The surface that the binder covers on this target has two characters. One side is a helix that is rich in glutamate but carries an exposed phenylalanine; the other is a strand edge and a loop, where small residues, a proline and a histidine lie beside a few acidic groups. The target is a HicB-like antitoxin domain from Gammaproteobacteria, and the binder is a small protein of three helices. Every structure and every change in binding described here was computed by a model; none was observed in an experiment.

Target sequence: MFYPILIQQEGDSAYGVIVPDLPGCHSAGDTFNEAVENAAEAIDFHMETMAEEGIEIPAASDLGELTGNPNYANGVWVMVQVDVVRYLGTAQRINISLPNRLITQIDRFVDTHKAYKDRSKFLADAAMKILHHV
Starting binder sequence: SEEARERREAEKRELHREIIRALQRYPELEELSRYVFLWALREARKRGSADPFREAREFLRELVEAAEQ

The two are predicted to dock like this:
Amino acid sequence: MFYPILIQQEGDSAYGVIVPDLPGCHSAGDTFNEAVENAAEAIDFHMETMAEEGIEIPAASDLGELTGNPNYANGVWVMVQVDVVRYLGTAQRINISLPNRLITQIDRFVDTHKAYKDRSKFLADAAMKILHHV
Amino acid sequence: SEEARERREAEKRELHREIIRALQRYPELEELSRYVFLWALREARKRGSADPFREAREFLRELVEAAEQ
């Protein structure tokens, strides 16, 4: 899922980061690229902490709505990709039935795509896309 | 050492938990908390801190604790 962040220059040399969907997720950098890298790390840490506290991970806001907000009038928007499935809690085994050829297609896909460890990861990501219309 | 690294990571997580819990309870403090964090980060860098981000989060946690009393 892609979360929007706003990079704003703070004075002469510092770049501050706003993460609208994650209140309290503060970061900064001395360069634009460092601010983005620090923000990505801060987001992962923030979401891990939310998961440990049992706080529901908020869905990403629509960038089009955020760019219309005058409180965000100055800065550069960046989209940060987050694997939110990692933070949805402990796995539960379930039994499901799928068409045999679909199972074969899923298995071939996960064997050839490093981002997808197994069937479970594939199905979780697909479910997230449908649930969040992405 | 691995034990020292684990202890530092546990401290960072606990510090961040306190901030998250406070902002869940007092969401109106979000803008103030951002300003305070950025100010504290700038001050820690002026002092030549070895870990300015940790110092800024520590200062923010102290502010949040004061607001909760």

In the starting model, helix 1 of the binder lay along the target's acidic helix. Binder Lys12, Arg13 and His16 packed on target Phe45, while Arg17 and Arg21 formed salt bridges with target glutamates, Glu53 among them. Helix 2 faced the strand and loop: Glu30 met Pro23 and Gly24, Ser33 hydrogen-bonded to His26, Phe37 packed on His26 and Ser27, and Arg45 paired with Asp30. Helix 3 contributed Phe53, which packed on Ser27 and Ala28. This was the first working design, the one against which new substitutions were judged.

Round 1 combined glutamine 24 to asparagine, in helix 1, with glutamate 30 to tyrosine, in helix 2. The predicted effect was negative. In the working design, Gln24 packed on target Ile55, and Glu30 packed on Pro23 and hydrogen-bonded to the backbone of Gly24. The model could not place the variant reliably, so its new contacts are unknown. Tyrosine lacks glutamate's charge, which may have mattered, but the two substitutions were not separated. The starting design stayed in place.

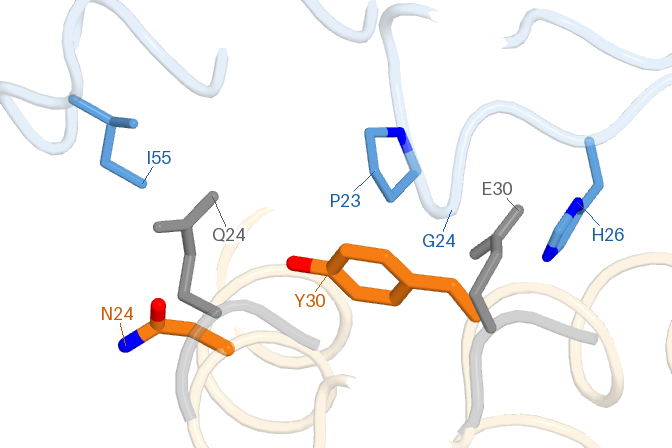
Glutamine 24 to asparagine and glutamate 30 to tyrosine, with the old binder side chains in gray, the new ones in orange and target Pro23, Gly24, His26 and Ile55 in blue; the variant is laid onto the earlier design's pose. Here and below, any dashes link polar atoms that lie close in one sampled model; the text goes by what most predictions agree on, which may be fewer bonds.

Round 2 combined arginine 7 to glutamine, in helix 1, with arginine 45 to lysine, in helix 2. Predicted binding was stronger, and both substitutions were carried forward. Residue 7 touched nothing on the target before or after. Lys45 kept the salt bridge to target Asp30, as expected when one positive side chain replaces another. Elsewhere, binder Leu38 gained packing on Gly16 and Arg57 on Phe45, while Gln24 and Phe53 each lost a contact. These contacts do not show which substitution helped.

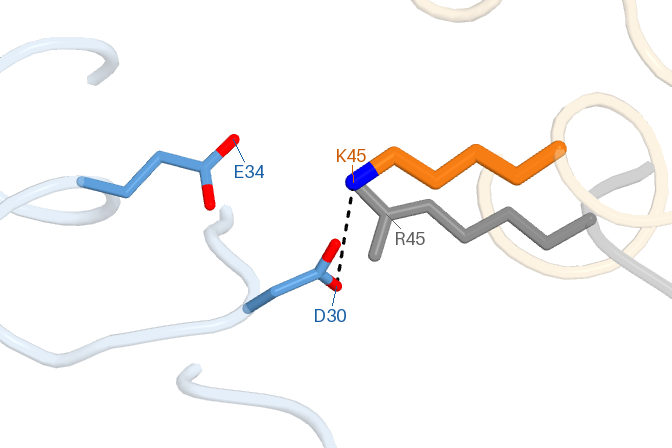
Arginine 45 to lysine in the binder, with target Asp30 and Glu34.

Round 3 combined lysine 45 to arginine, in helix 2, with arginine 57 to glutamate, in helix 3. Predicted affinity fell by a large margin, so the working design was kept. There, Lys45 paired with target Asp30 and Arg57 packed on Phe45; the variant had no trustworthy pose. Glutamate 57 reversed a charge near an acidic helix, a plausible source of repulsion. Arginine 45 had been modelled successfully in the starting design, but this round did not test the two changes apart.

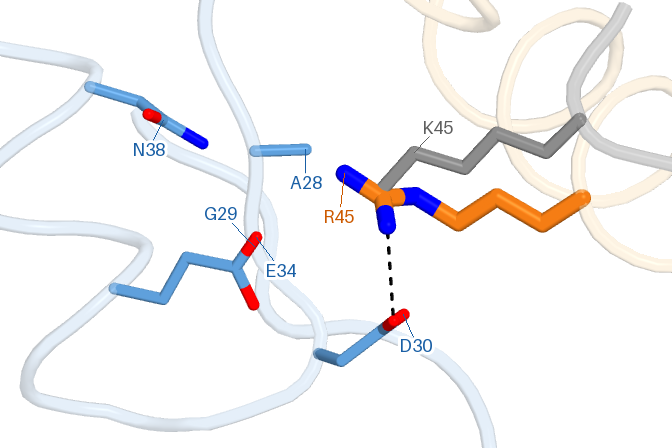
Lysine 45 to arginine in the binder, with target Ala28, Gly29, Asp30, Glu34 and Asn38.

Round 4 made three substitutions: glutamate 6 to arginine and glutamine 7 to arginine, both in helix 1, and lysine 45 to arginine in helix 2. The variant was inferior by the score, and none of them was kept. Positions 6 and 7 had no steady contact with the target in either model, and Arg45 still paired with Asp30. What disappeared was packing from helix 3, by Phe53 on target Asn38 and by Arg57 on Phe45. Why that happened is not clear from the contacts. Two of these substitutions simply undid round 2, so the result agrees with that earlier gain.

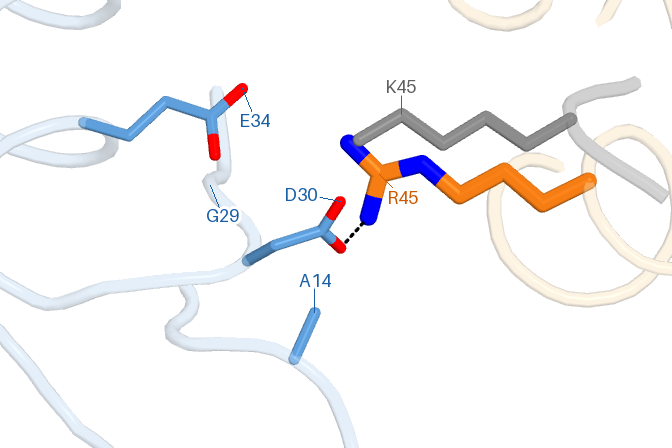
Lysine 45 to arginine in the binder, with target Ala14, Gly29, Asp30 and Glu34.

Round 5 tested a single substitution, lysine 12 to arginine in helix 1. Predicted affinity rose, and Arg12 joined the working design. Lys12 had only packed on target Phe45; Arg12 kept that packing and added a salt bridge with Glu41. Neighboring Arg13 also gained hydrogen bonds, to the backbone of Phe45 and to Thr49, although helix 3 lost packing by Phe53 and Arg57. Both residues are positively charged, so the likely advantage was arginine's larger, flat head group, which can pack on an aromatic ring while pairing with an acid.

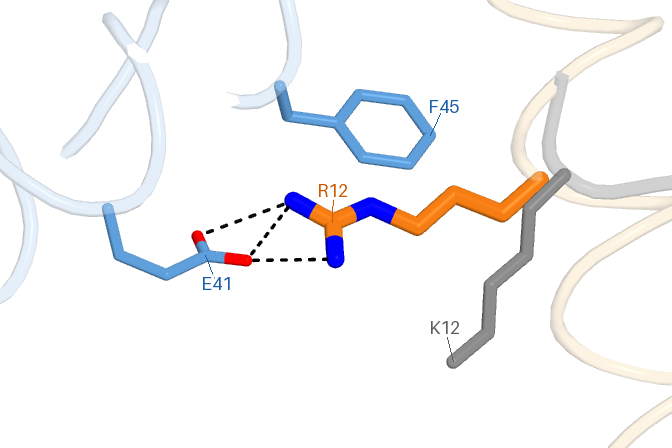
Lysine 12 to arginine in the binder, with target Glu41 and Phe45.

Round 6 combined leucine 23 to lysine, near the end of helix 1, with lysine 45 to arginine in helix 2. Predicted binding was much weaker, and the working design stood. Binder Leu23 had made only slight contact with target Pro23 and Gly24, while Lys45 held its salt bridge to Asp30. No dependable pose was produced for the variant. Putting a charge where a nonpolar side chain had been may have been costly, but the companion substitution leaves that unproven.

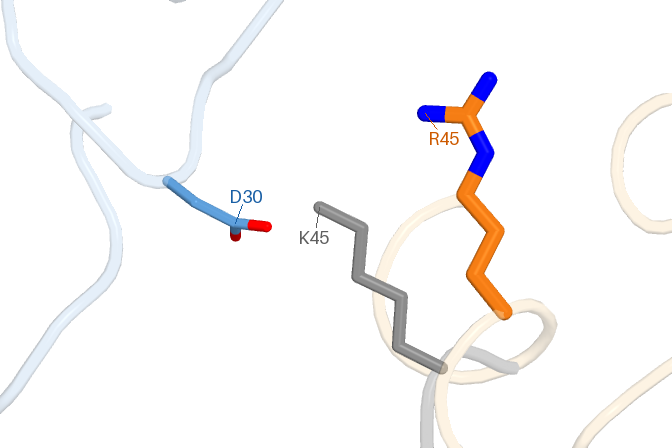
Lysine 45 to arginine in the binder, with target Asp30; the variant is laid onto the earlier design's pose.

Round 7 combined arginine 13 to leucine, in helix 1, with tyrosine 35 to serine, in helix 2. The predicted effect was strongly negative, and neither was adopted. Arg13 had packed on target Phe45, Thr49 and Glu52, with salt bridges to Glu48 and Glu52 and hydrogen bonds to Thr49 and the backbone of Phe45. Leu13 still packed there, but a nonpolar side chain cannot pair with glutamates. The salt bridge from Arg12 to Glu41 went too. Residue 35 did not touch the target, so its share is unknown.

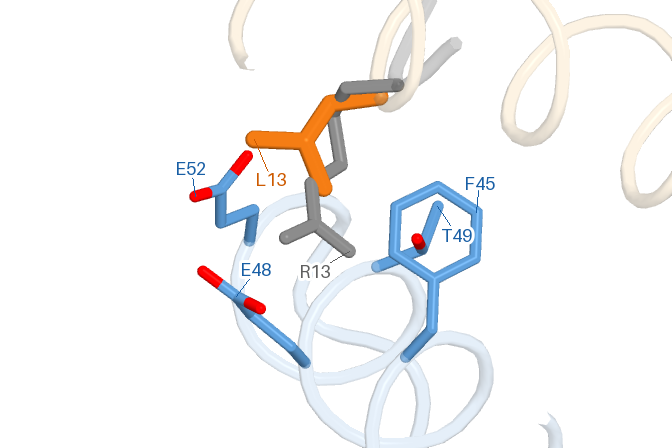
Arginine 13 to leucine in the binder, with target Phe45, Glu48, Thr49 and Glu52.

Round 8 made three substitutions: arginine 13 to valine in helix 1, and arginine 34 to glutamate and phenylalanine 37 to tryptophan in helix 2. Predicted affinity was essentially unchanged, so the working design was not replaced. Val13 kept only its packing on target Phe45, and Arg12 lost its contacts with Glu41 and Phe45. Against that, Glu34 still packed on Ile18 and His26 and added a hydrogen bond to Tyr72, and Trp37 kept Phe37's packing while hydrogen-bonding to the backbone of Ser27. The whole pose shifted, so gains and losses may have offset one another.

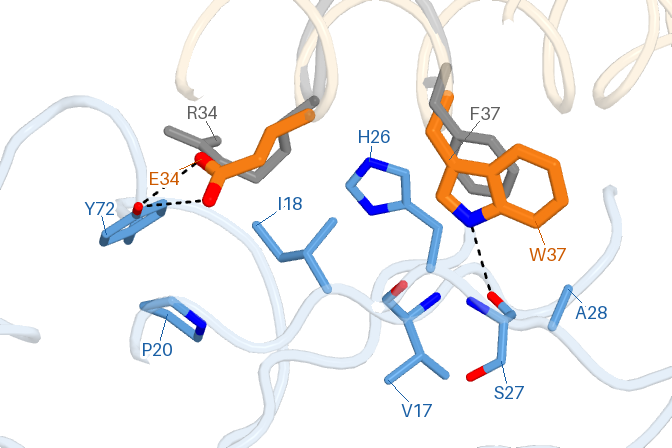
Arginine 34 to glutamate and phenylalanine 37 to tryptophan in the binder, with target Val17, Ile18, Pro20, His26, Ser27, Ala28 and Tyr72; the old binder is laid onto the new pose.

Round 9 made three substitutions: glutamate 9 to glutamine and arginine 17 to leucine in helix 1, and serine 33 to threonine in helix 2. Predicted binding was weaker, and all three were dropped. Arg17 had formed salt bridges with target Glu52 and Glu53; uncharged Leu17 could only pack on Glu53, which probably hurt. Thr33 preserved the hydrogen bond to His26, and residue 9 had scarcely met the target to begin with. Arg12 and Arg13 also lost polar contacts, so the decline cannot be pinned on position 17 alone.

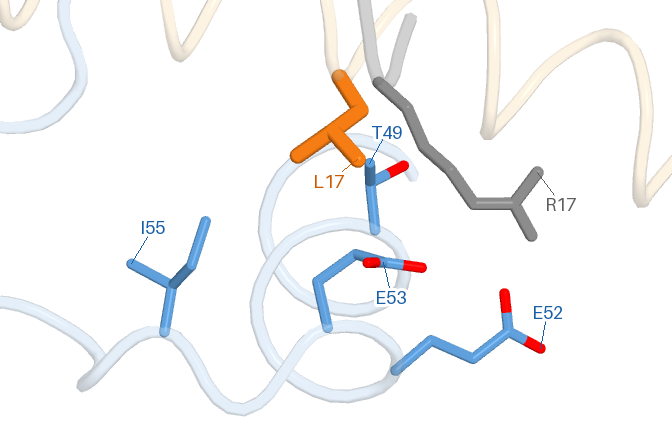
Arginine 17 to leucine in the binder, with target Thr49, Glu52, Glu53 and Ile55.

Round 10 returned to a single position, with arginine 13 to glutamine in helix 1. This was inferior by the score, and Arg13 remained. Gln13 still packed on target Phe45, but the salt bridges to Glu48 and Glu52 and the hydrogen bonds at Thr49 and the Phe45 backbone were gone. Glutamine is polar but uncharged, so the loss of charge pairing is the likeliest reason. With no other substitution present, the drop belongs to this one.

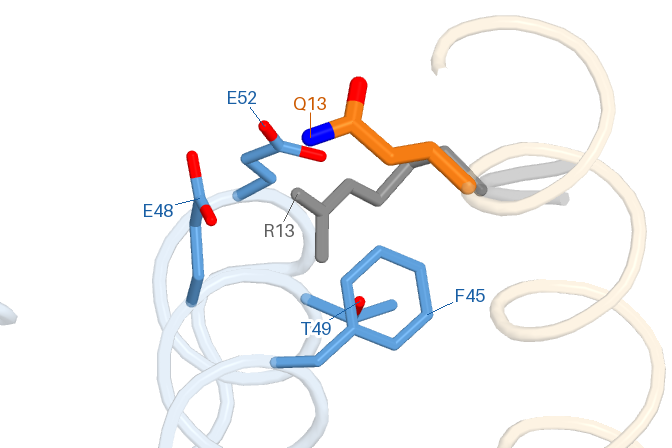
Arginine 13 to glutamine in the binder, with target Phe45, Glu48, Thr49 and Glu52.

Round 11 tested glutamate 30 to leucine, at the start of helix 2, by itself. Predicted affinity was far lower, and Glu30 was retained. In the working design it packed on target Pro23 and hydrogen-bonded to the backbone of Gly24. Leucine's side chain cannot make that hydrogen bond, which may explain the result, though the variant's pose was too uncertain to show what replaced it.

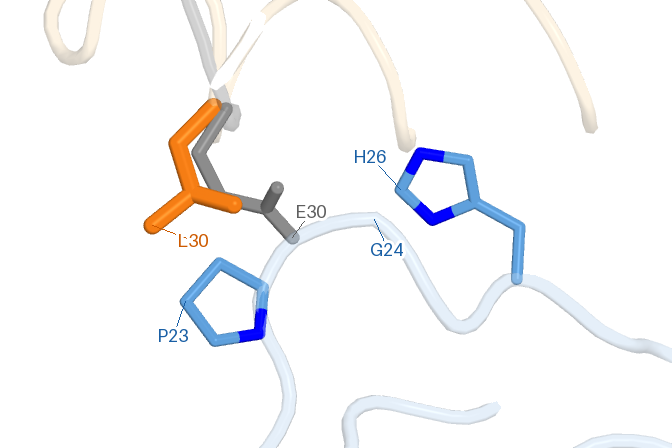
Glutamate 30 to leucine in the binder, with target Pro23, Gly24 and His26; the variant is laid onto the earlier design's pose.

Round 12 made three substitutions: serine 1 to aspartate in the leading loop, arginine 12 to lysine in helix 1, and lysine 45 to arginine in helix 2. Predicted binding was much weaker, and the working design was unchanged. Lys12 lost the salt bridge to target Glu41 and kept only a marginal contact with Phe45. Arg13 lost its hydrogen bonds as well. Arg45 still reached Asp30, and residue 1 touched nothing. The reversal at position 12 fits the gain in round 5, but the size of this drop cannot be assigned to it alone.

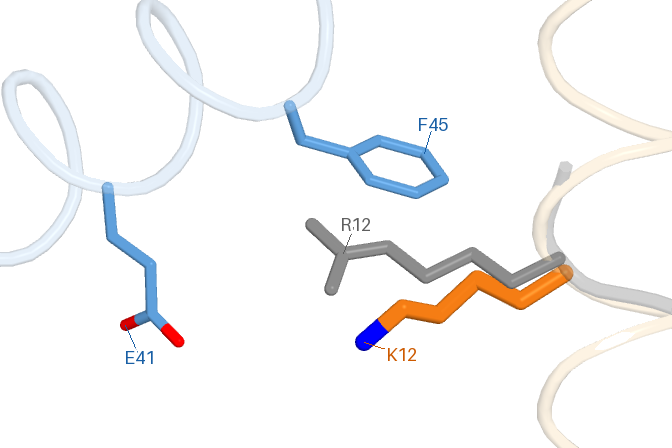
Arginine 12 to lysine in the binder, with target Glu41 and Phe45.

Round 13 combined arginine 13 to asparagine, in helix 1, with arginine 34 to leucine, in helix 2. The predicted effect was negative and large, so both arginines stayed. Arg13 served the acidic helix, while Arg34 packed on target Ile18 and His26. Asparagine is short and uncharged, and so poorly suited to replace Arg13's salt bridges. The model offered no reliable pose, however, and the two losses cannot be told apart.

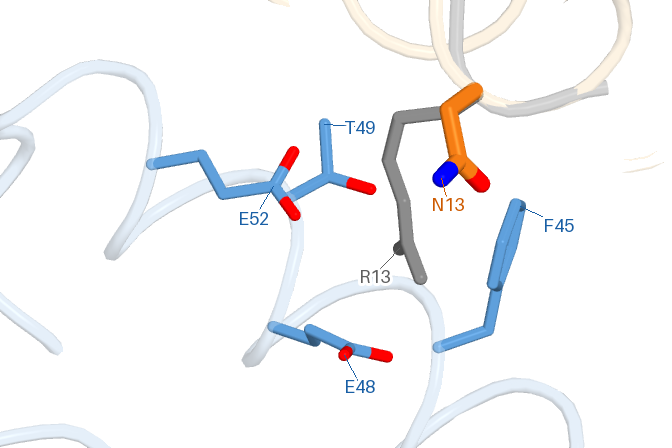
Arginine 13 to asparagine in the binder, with target Phe45, Glu48, Thr49 and Glu52.

Round 14 made three substitutions, one in each helix: alanine 10 to glutamate, leucine 41 to tryptophan and phenylalanine 59 to methionine. The variant was superior by the score, and all three entered the working design. Leu41 had made only a glancing contact with target Ala28; Trp41 packed on Ala14, Ala28, Gly29 and Asp30. Its large aromatic surface probably suits this patch of small residues. Nearby, Arg42 gained packing on Ala14 and a hydrogen bond to Ser13. Residues 10 and 59 did not touch the target, yet their contribution was never isolated.

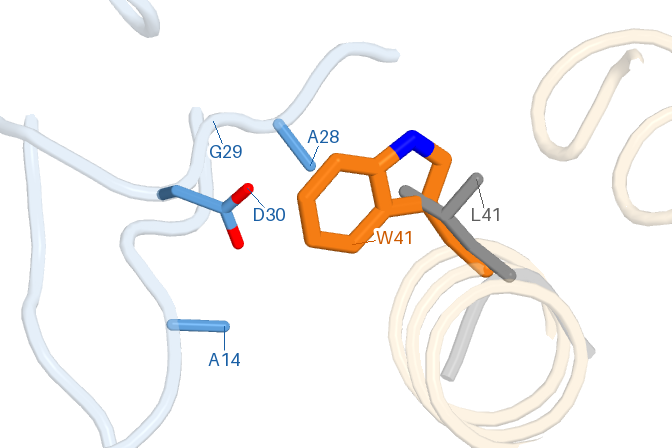
Leucine 41 to tryptophan in the binder, with target Ala14, Ala28, Gly29 and Asp30.

Round 15 tested arginine 42 to serine in helix 2. Predicted affinity was about level, and Arg42 was kept. The smaller Ser42 gave up the hydrogen bond to target Ser13 and nearly all the packing on Ala14. That so little changed suggests that these contacts, although visible in the model, added little to the predicted binding.

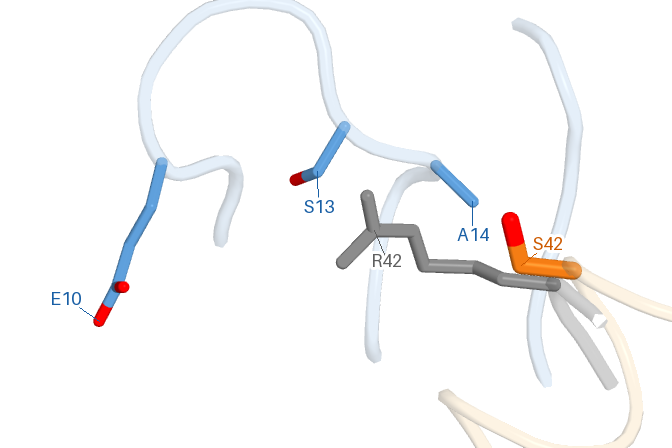
Arginine 42 to serine in the binder, with target Glu10, Ser13 and Ala14.

Round 16 combined glutamate 30 to leucine, in helix 2, with arginine 61 to glutamine, in helix 3. Predicted affinity fell, and neither was accepted. This time the model did place Leu30: it still packed on target Pro23 but no longer hydrogen-bonded to Gly24, consistent with a need for a polar group there. Arg13 also lost its hydrogen bonds. Residue 61 had no steady contact in either model, so any effect it had is unexplained.

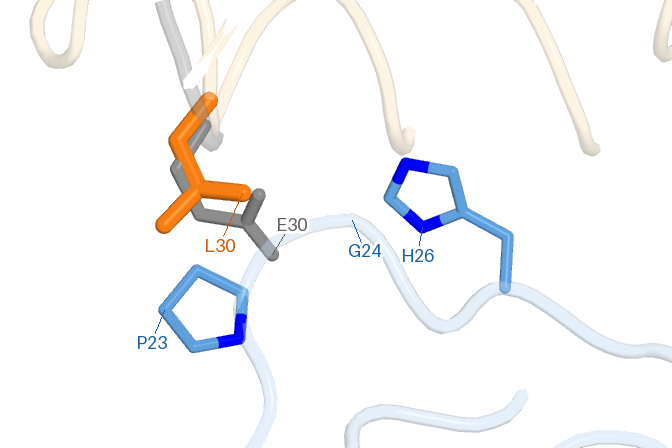
Glutamate 30 to leucine in the binder, with target Pro23, Gly24 and His26.

Round 17 combined arginine 12 to histidine with arginine 17 to lysine, both in helix 1. Predicted binding was roughly equal, so the working design stayed as it was. His12 packed on target Phe45 but lost the salt bridge to Glu41. Lys17 kept a positive charge, pairing with Glu52 and packing on Thr49, Glu52 and Glu53. Arg13 lost its hydrogen bonds, while Lys45 gained a salt bridge with Glu34; such exchanges may have balanced out.

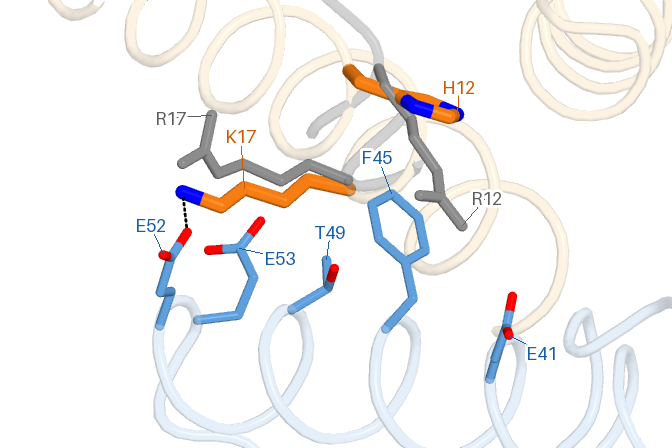
Arginine 12 to histidine and arginine 17 to lysine in the binder, with target Glu41, Phe45, Thr49, Glu52 and Glu53.

The best design overall was therefore the one that emerged from round 14. It differs from the start by glutamine 7, glutamate 10, arginine 12, tryptophan 41, lysine 45 and methionine 59, and its predicted binding is far stronger than the starting design's.

Final binder sequence: SEEAREQREEERRELHREIIRALQRYPELEELSRYVFLWAWREAKKRGSADPFREAREMLRELVEAAEQ

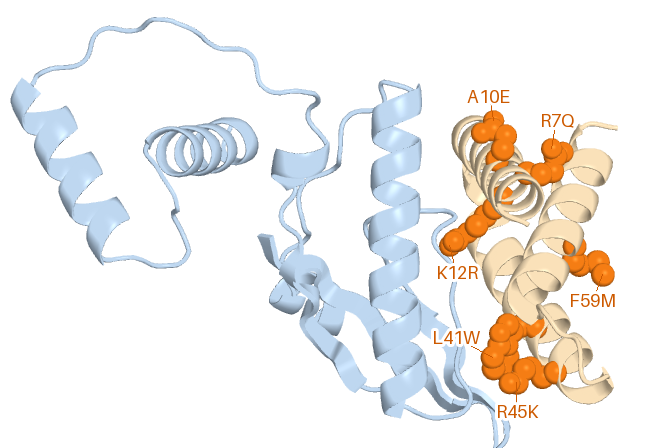
The whole final complex, with the target in pale blue, the binder in pale orange and the side chains that differ from the start as orange spheres.

What the predictions favor is a binder that answers each side of this surface in kind. Along the acidic helix, helix 1 should present positive side chains that can also lie against Phe45. Arginine was better than lysine at position 12 when tested alone, although histidine there broke even alongside a change at 17. Position 13 favors arginine: glutamine alone was worse, and leucine and asparagine appeared in much weaker variants, but valine was tolerated in a shifted pose with other changes. Position 17 seems to need a positive charge, since lysine held level in a pair and leucine appeared in a weaker combination.

Against the loop, position 30 calls for glutamate, which meets Pro23 and the backbone of Gly24; leucine was worse both alone and in company. Position 41 appears to reward a broad aromatic side chain over Ala14, Ala28 and Gly29, though tryptophan arrived with two other changes. At position 45, a positive charge suits Asp30. Lysine is the safer choice, but arginine was never tested there alone. Position 42 is forgiving.

The things to avoid are uncharged replacements for the arginines facing the glutamates, and a purely nonpolar side chain at position 30. Negative charge close to the acidic helix is also a risk, though the evidence for that comes from a paired change. Finally, a contact seen in a model is not proof of its importance: some could be lost at little predicted cost.